Interviewer: A tryptophan on a helix stands out in this site, with acidic residues and a loop nearby. The target is a bacterial DUF1801 domain-containing protein, and the binder is a nanobody, each numbered sequentially along its chain.

Target: MSDWRALSDALVHVIRRALPEAREEVKWKAPSFAVDGRHLVTLMRPKNGGARVVFHRGVDASDTKTGQRLLPDADRLVWATDQRAHVAFGTVAEVEEAAGWLEALCRDWVAALNQRGTDT

Starting nanobody: EVQLVESGGGLVQPGGSLRLSCAASGFAFSFYRMSWVRQAPGKGLEWVATISSRSDTIDYVDSVKGRFTISRDNAKKSLYLQMNSLRAEDTAVYYCAKLELLTNRISSRGQGTLVTVSS

The two are predicted to dock like this:
């Protein structure tokens, strides 16, 4: 399992390519990407090692748990709400192999939020 | 470039068995759902089975349940279909298919391997 700094740097590199207009900040002690003033993609350091990429629609969002998830199926995603999910990575090699997959997921997350007209 | 190469097809008698293989390259195989689909002579594509990226969700069309087993080896970038108790209606060209990230639509498939079940 790669250390947090190496995983974080590799993930940030991939997400920058997917979301070139996103603003990067540190939120919750980790890199976070804001689109149109809302943080939508945020890294998280798990207690048991590795890294998570969290897809969400910001703090204070009124998320639902109806089963009507924002994206229909990405089987590596773990859903906490209909509008909050994460994917986990253990090694830099895994991030590099999955770079195209992760870029597509980032773009689709942002597009799905724009299509619903609920970009709050 | 995405490449999918099926093998293991052939002529077999009813009740027989075959094991199909699919070698994948040019994409992050371990992150994608994969399917077997088939096309009988003169018919459209029929979905056969789907396996999740980590093999923890597996679905089959009803007509093959209990007879076919889909599996994958992510280290070898390979997809498999073990076909037992074969019937004449299983005669088809079998295709290995990579699914789109967010849908059940096929984004790529191979050239196929022919399975003929005949006396």
């Amino acid at each position: 399992m790669s250390d947090w700094r190496a995983l974080s740097d590799a993930l940030v590199h991939v997400i920058r390519r997917a979301l070139p207009e996103a603003r990067e900040e540190v939120k919750w002690k980790a890199p976070s990407f804001a689109v149109d003033g809302r943080h939508l993609v945020t890294l998280m350091r798990p207690k048991n090692g590795g890294a998570r990429v969290v897809f969400h629609r910001g703090v204070d969002a009124s998320d639902t748990k109806t089963g009507q998830r924002l994206l229909p199926d990405a089987d590596r995603l773990v859903w906490a709400t209909d509008q909050r999910a994460h994917v986990a990575f253990g090694t830099v090699a895994e991030v590099e192999e999955a770079a195209g997959w992760l870029e597509a997921l980032c773009r689709d997350w942002v597009a799905a939020l724009n299509q619903r007209g609920t970009d709050t | 470039e995405v490449q999918l190469v099926e093998s293991g097809g052939g002529l077999v008698q009813p009740g027989g068995s075959l094991r199909l293989s699919c070698a994948a390259s040019g994409f992050a195989f371990s992150f994608y759902r994969m399917s077997w689909v088939r096309q009988a002579p003169g018919k459209g594509l029929e979905w056969v089975a789907t396996i999740s990226s980590r093999s923890d969700t597996i679905d089959y069309v009803d007509s093959v349940k209990g007879r076919f087993t889909i599996s994958r080896d992510n280290a070898k970038k390979s997809l498999y279909l073990q076909m037992n108790s074969l019937r004449a209606e299983d005669t088809a060209v079998y295709y290995c298919a990579k699914l789109e990230l967010l849908t059940n639509r096929i984004s790529s498939r191979g050239q196929g391997t022919l399975v003929t079940v005949s006396s």

What lies at the interface?

Designer: That tryptophan, the target's Trp101, meets the nanobody's binding loops CDR1 and CDR3, while CDR2 faces the target's loop residues Asp75 and Arg76. Nothing here is measured; structures and outcomes alike are computed predictions. Each trial makes substitutions in the incumbent, the best nanobody so far.

Interviewer: In CDR1, Ala28 rests against the target's Glu97, and Tyr32 against its Trp101. Which way does binding change with Ala28 to Phe and Tyr32 to Arg?

Designer: Downward: predicted binding deteriorates. The variant has no reliable placement, so contacts cannot explain it. Added bulk at 28 or a lost aromatic ring at 32 might be responsible.

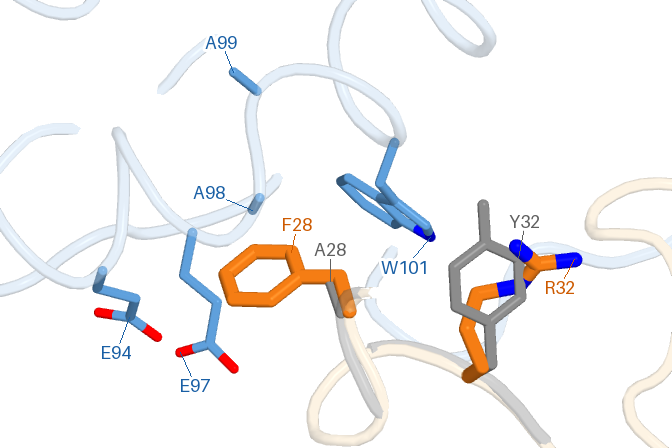
Ala28 to Phe and Tyr32 to Arg on the earlier pose, with old side chains gray, new ones orange and target residues, including Glu97 and Trp101, blue. Each close-up shows one of several predicted models, with close polar atoms joined by dashes; a bond that most other predictions lack is treated as absent in the text.

Interviewer: CDR1's Phe31 sits among the target's Arg76, Phe89, Glu94, Ala98 and Trp101. CDR2's Ser53 hydrogen-bonds to target Asp75 and touches Arg76. What is the impact of Phe31 to Arg with Ser53 to Pro?

Designer: Negative, most likely, and the modelled pose is uncertain. Arginine would bring charge into a partly hydrophobic pocket, and proline lacks serine's hydroxyl and backbone NH, so either could hurt.

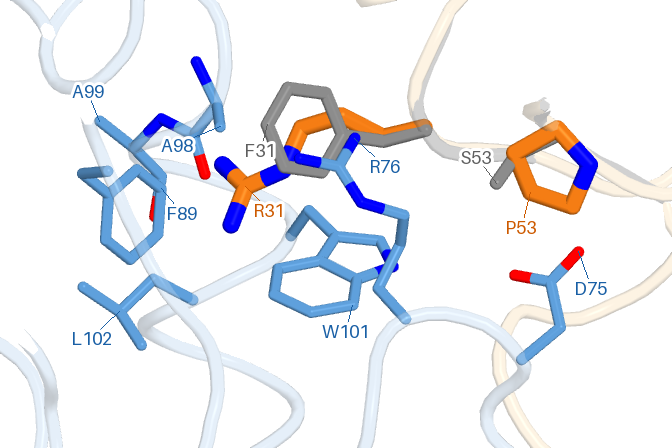
Phe31 to Arg and Ser53 to Pro, overlaid on the earlier pose near target Asp75, Arg76 and Trp101.

Interviewer: CDR2's Arg54 lies against the target's Arg76, positive beside positive. If the incumbent acquires Arg54 to Trp, plus Phe31 to Tyr in that pocket, where would binding move?

Designer: Downward, the prediction suggests, with no dependable contacts. The pocket may dislike even an added hydroxyl, or tryptophan may fit poorly at 54.

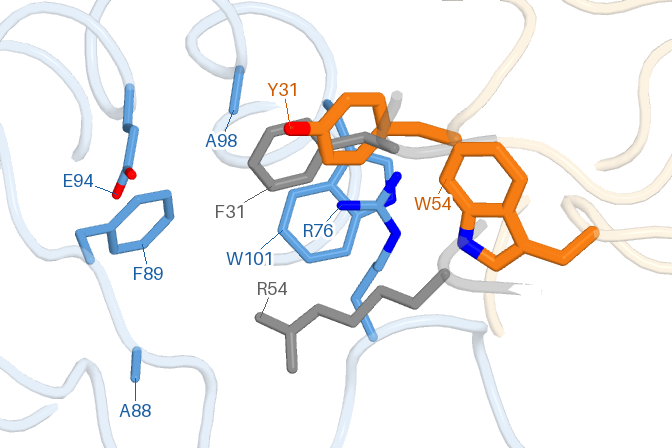
Phe31 to Tyr and Arg54 to Trp near target Arg76, Phe89 and Trp101.

Interviewer: CDR3's Leu102 touches the target's Pro72 and Asp108. How does Leu102 to His, with Arg54 to Tyr beside target Arg76, affect complex formation?

Designer: It is predicted to be about unaffected, so neither is kept. Tyr54 hydrogen-bonds to Arg76, while His102 touches target Leu71 and bonds to Asp108 and Pro72's backbone. New hydrogen bonds do not guarantee a gain.

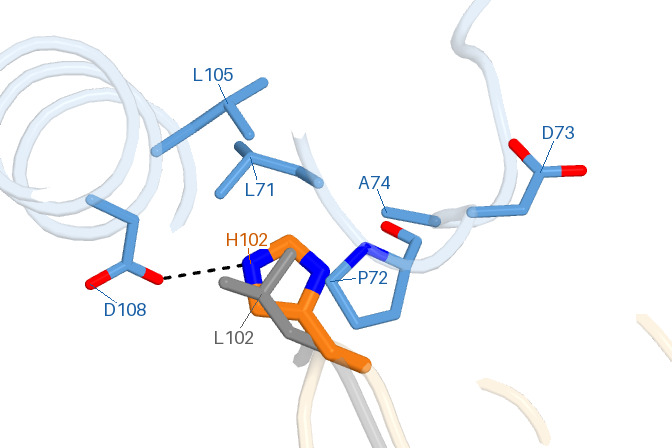
Leu102 to His near target Leu71, Pro72 and Asp108.

Interviewer: Phe29 in CDR1 grazes target Glu97, and Ser52 in CDR2 grazes Asp75. Which direction for Phe29 to Asn and Ser52 to Asn, with Ser53 to Arg and Arg54 to Ala at the target's Asp75 and Arg76?

Designer: Downward: binding is expected to weaken, and no clear pose emerges. Losing Ser53's hydroxyl is one possible cause among several.

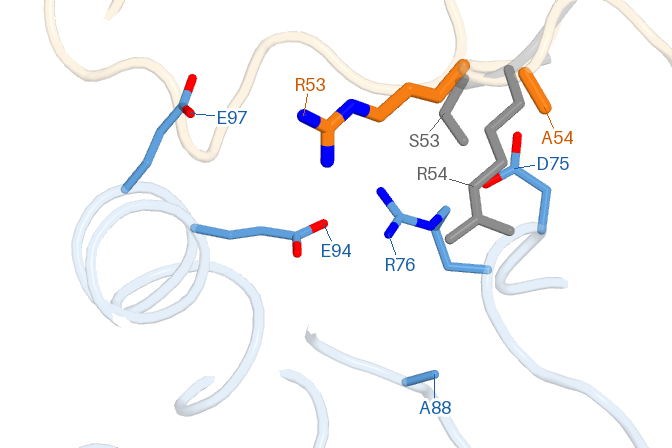
Ser53 to Arg and Arg54 to Ala on the earlier pose, near target Asp75 and Arg76.

Interviewer: CDR1's Ser30 skims target Arg76 and Glu97, its Arg33 meets Asp75, and CDR3's Leu101 meets Trp101. How would you describe Ser30 to Phe, Arg33 to Leu and Leu101 to Ile, with Phe31 to Leu in the pocket?

Designer: Probably negative for predicted binding. The geometry is unresolved, though greasy side chains at 30 and 33 may suit their charged neighbours poorly.

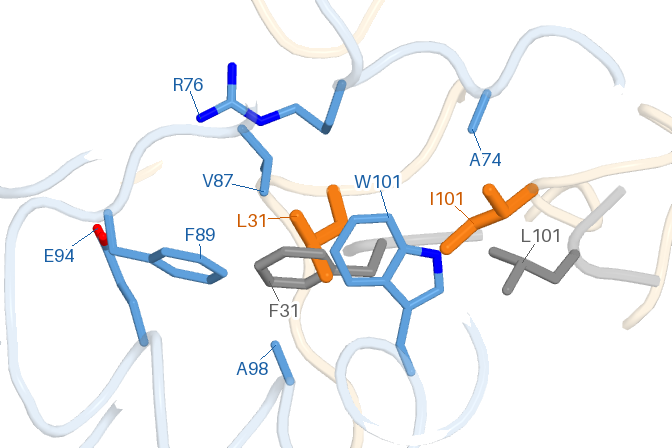
Phe31 to Leu and Leu101 to Ile near target Phe89 and Trp101.

Interviewer: Suppose the incumbent takes only Tyr32 to Asn, giving up the ring against target Trp101. Where would binding go?

Designer: Probably nowhere; the prediction stays flat and the incumbent remains. That ring may be dispensable, although the variant's placement is doubtful.

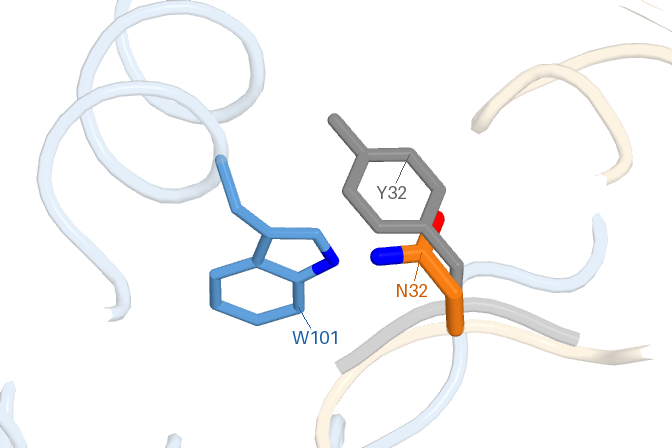
Tyr32 to Asn beside target Trp101.

Interviewer: Predict the outcome of Ser53 to Tyr and Arg54 to Glu, where CDR2 holds the target's Asp75 and Arg76.

Designer: Complex formation is predicted to be disfavoured, with no trustworthy pose. Glutamate could in principle pair with Arg76, but tyrosine may be too large to reproduce serine's bonds to Asp75.

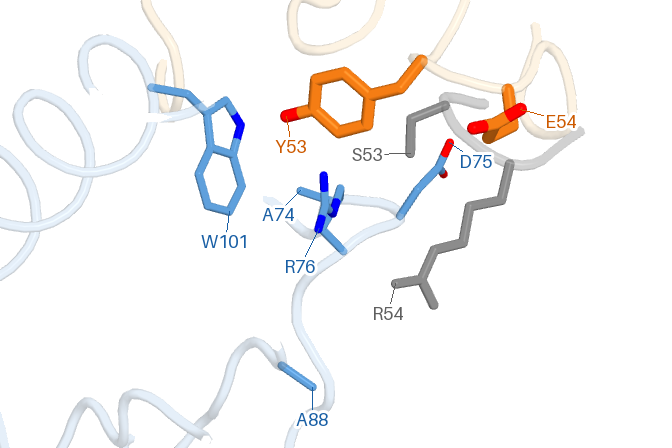
Ser53 to Tyr and Arg54 to Glu near target Asp75 and Arg76.

Interviewer: Take Ala28 to His and Ser30 to Trp by target Glu97, Arg33 to Lys by Asp75, and Leu102 to Val by Pro72 and Asp108. Which way does binding shift?

Designer: Downward in the model. The contacts are too uncertain to assign blame, though larger rings could crowd CDR1 and valine shortens CDR3's reach.

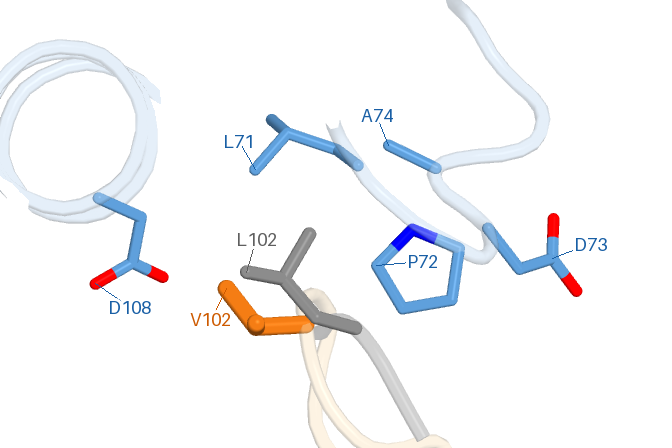
Leu102 to Val on the earlier pose, near target Pro72 and Asp108.

Interviewer: What impact comes from Phe31 to Val and Leu101 to Phe, both at target Trp101, with Ser53 to Leu at Asp75 and Leu102 to Ile at Pro72 and Asp108?

Designer: A negative one is expected, and the nanobody finds no convincing position. It gives up both the pocket's ring and the hydroxyl facing Asp75, plausibly at a cost.

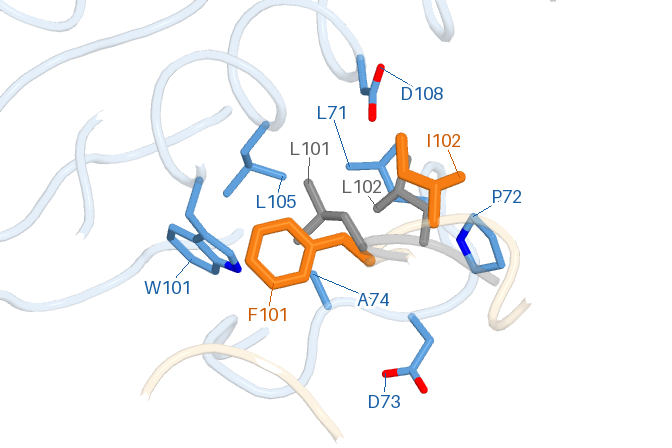
Leu101 to Phe and Leu102 to Ile on the earlier pose, near target Pro72, Trp101 and Asp108.

Interviewer: If Arg54 to Ile removes the charge beside target Arg76, and Leu102 to Ala trims the side chain touching Pro72 and Asp108, where would binding move?

Designer: Most likely downward, by prediction. Without a settled pose, I can only suggest that lost packing at 102 outweighs any relief from repulsion.

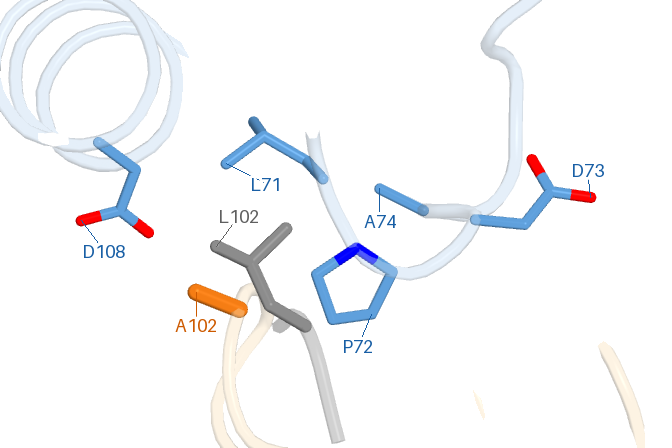
Leu102 to Ala near target Pro72 and Asp108.

Interviewer: What happens to complex formation with Phe31 to Leu in the pocket and Ser52 to Arg at the fringe of target Asp75?

Designer: It is predicted to be disfavoured, and the arrangement is unclear. Every variant replacing Phe31 so far fares worse, which hints that its ring matters, though none changes it alone.

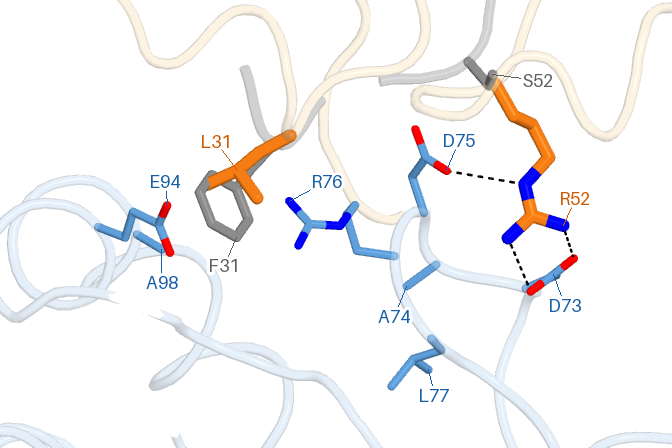
Phe31 to Leu and Ser52 to Arg near target Asp75, Arg76 and Ala98.

Interviewer: Give the direction for Arg33 to Lys, against target Asp75, together with Leu102 to His, against Pro72 and Asp108.

Designer: Upward: predicted binding improves greatly, and this becomes the incumbent. Lys33 still touches Asp75 and hydrogen-bonds to the backbone of target Asp73. His102 nestles against target Leu71 and Ala74 and bonds to Asp108. Hydrogen-bond donors plausibly suit this acidic patch. Yet each substitution appears earlier in other company without a gain, so neither earns sole credit.

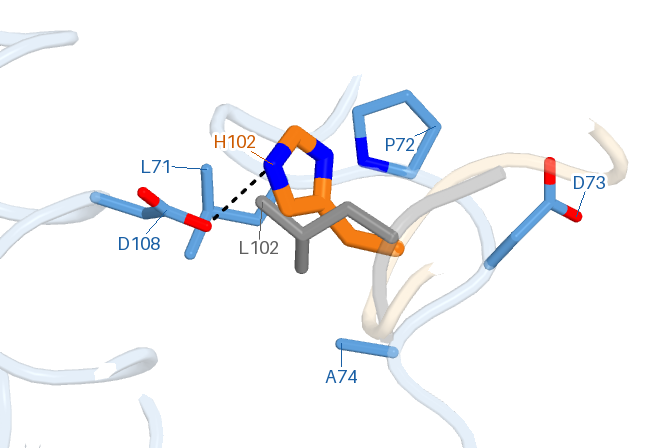
Leu102 to His near target Leu71, Ala74 and Asp108.

Interviewer: Ala28 now only brushes target Glu97, Ala98 and Trp101, and Arg54 still adjoins Arg76. What is the impact of Ala28 to Gln with Arg54 to His?

Designer: Strongly negative, the model says, and the pose becomes unreliable. Room at 28 may be limited, but the histidine could also be responsible.

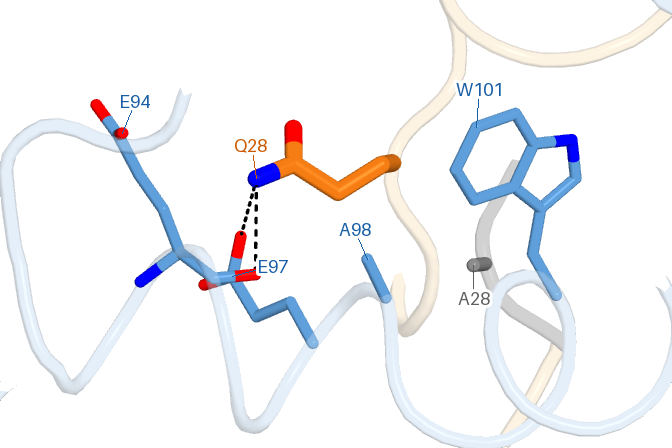
Ala28 to Gln near target Glu97, Ala98 and Trp101.

Interviewer: Tyr32 contacts target Trp101, Ser52 grazes Asp75, Arg54 faces Arg76, and Leu101 lies against Trp101, Ala104 and Leu105. Where would Tyr32 to Met, Ser52 to His, Arg54 to Leu and Leu101 to Met take binding?

Designer: Upward, as modelled, and all four carry forward. His52 hydrogen-bonds to Asp75, and Leu54 rests on Arg76 without repelling it. Met101 contacts target Ala74, Trp101 and Leu105, while Met32 hardly reaches Trp101.

Elsewhere, the binder's Phe29 and Ser30 gain hydrogen bonds to target Glu97. Its Phe31 loses a backbone bond to Trp101, Lys33 its bond to Asp73, and His102 its contact with Ala74. Less repulsion and the new bonds may explain the gain, but the substitutions cannot be separated.

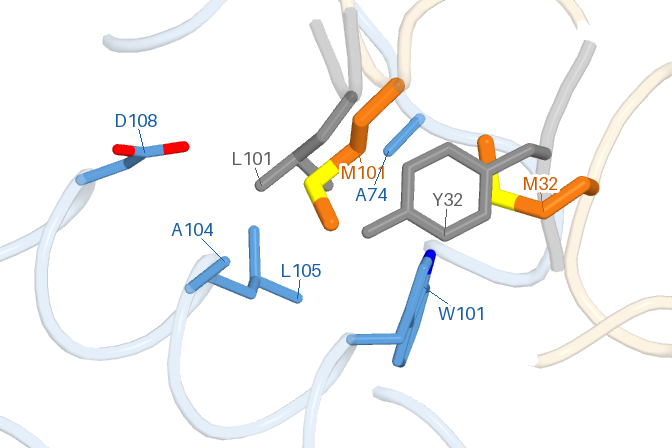
Leu101 to Met and Tyr32 to Met near target Ala74, Trp101 and Leu105.

Interviewer: Ala28 leans on target Glu97 again. Predict the outcome of Ala28 to Ser.

Designer: It is predicted to leave complex formation essentially unchanged, so alanine stays. Serine hydrogen-bonds to the target's backbone at Glu97 and Trp101, perhaps only repaying the cost of shedding water.

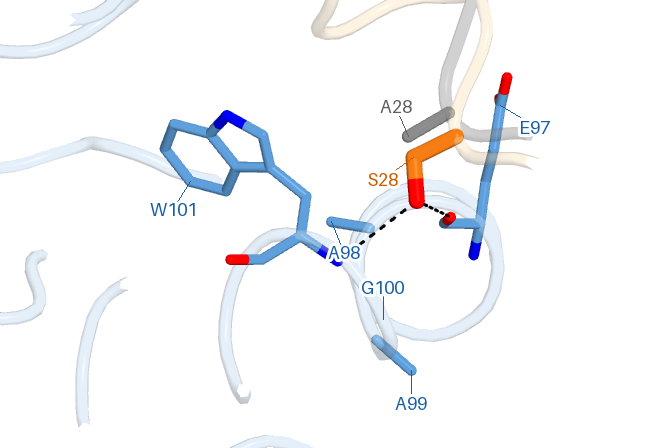
Ala28 to Ser near target Glu97 and Trp101.

Interviewer: Ser30 bonds through its backbone to target Arg76 and Glu97, and through its hydroxyl to Glu97. Which direction for Ser30 to Asp?

Designer: Downward: predicted binding deteriorates sharply. Asp30 keeps the bond to Arg76 but loses those to Glu97, and the binder's Ala28 and Phe29 lose their hold on that glutamate too. The likely cause is a negative charge replacing a donor next to another negative charge.

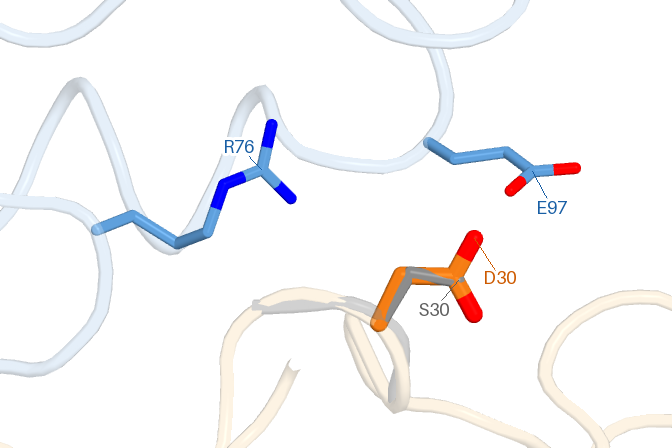
Ser30 to Asp near target Arg76 and Glu97.

Interviewer: Met101 touches target Ala74, Trp101 and Leu105, while His102 bonds to Asp108 and Pro72's backbone. How would you describe Met101 to Gly with His102 to Tyr?

Designer: Very negative for computed binding. Gly101 merely skims target Asp73 and Ala74, while Tyr102 lies against Ala74, Leu105 and Asp108 with no hydrogen bond. Removing methionine probably leaves a hydrophobic surface uncovered and may loosen CDR3.

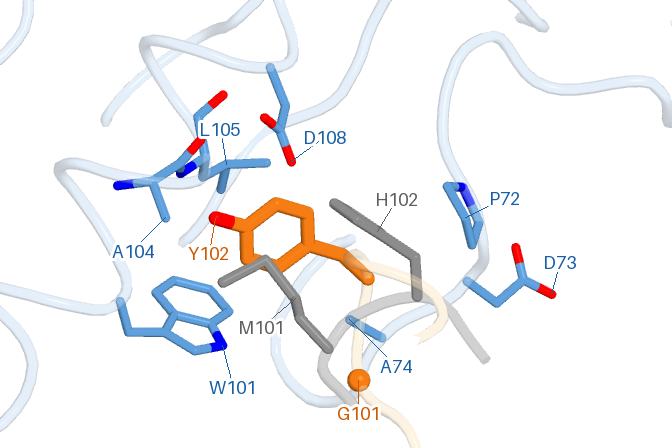
Met101 to Gly and His102 to Tyr near target Trp101, Leu105 and Asp108.

Interviewer: And if the incumbent acquires His102 to Tyr alone, at the same contacts with target Pro72 and Asp108, where would binding move?

Designer: Upward, according to the prediction, and it is kept. Tyr102 loses the bond to Pro72's backbone but packs against target Pro72, Ala74 and Asp108, and hydrogen-bonds to Asp108. The larger ring seems to add packing while still offering a donor. This also points to Gly101 as the cause of the previous loss.

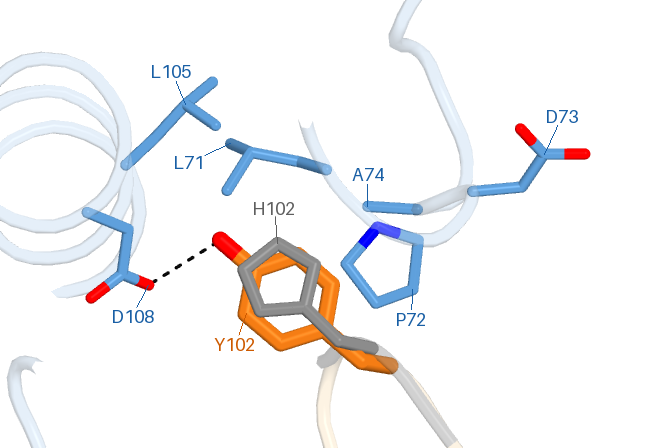
His102 to Tyr near target Pro72, Ala74 and Asp108.

Interviewer: Which design is best overall?

Designer: This one, predicted to bind far better than the start. It carries Tyr32 to Met, Arg33 to Lys, Ser52 to His, Arg54 to Leu, Leu101 to Met and Leu102 to Tyr.

Final nanobody: EVQLVESGGGLVQPGGSLRLSCAASGFAFSFMKMSWVRQAPGKGLEWVATIHSLSDTIDYVDSVKGRFTISRDNAKKSLYLQMNSLRAEDTAVYYCAKLEMYTNRISSRGQGTLVTVSS

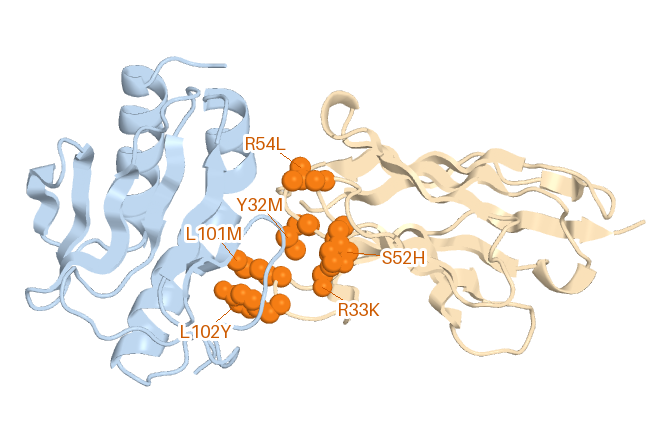
The final complex, with the target pale blue, the binder pale orange and side chains differing from the start as orange spheres.

Interviewer: So what does this target want from a binder?

Designer: The predictions favour hydrophobic packing around the target's Trp101, supplied by the binder's Phe31 and a substantial nonpolar side chain such as Met101. Around that core they favour hydrogen-bond donors facing acids: the binder's Ser30 for target Glu97, His52 and Ser53 for Asp75, and the aromatic Tyr102 for Asp108. Lys33 beside target Asp75 and an uncharged Leu54 against Arg76 also fit, although the evidence at 31, 33 and 52 to 54 comes only from combined substitutions.

The clearest things to avoid are a negative charge at binder position 30 and stripping the side chain from its position 101. More tentatively, the predictions discourage replacing Phe31 or Ser53, or putting a bulky residue at 28.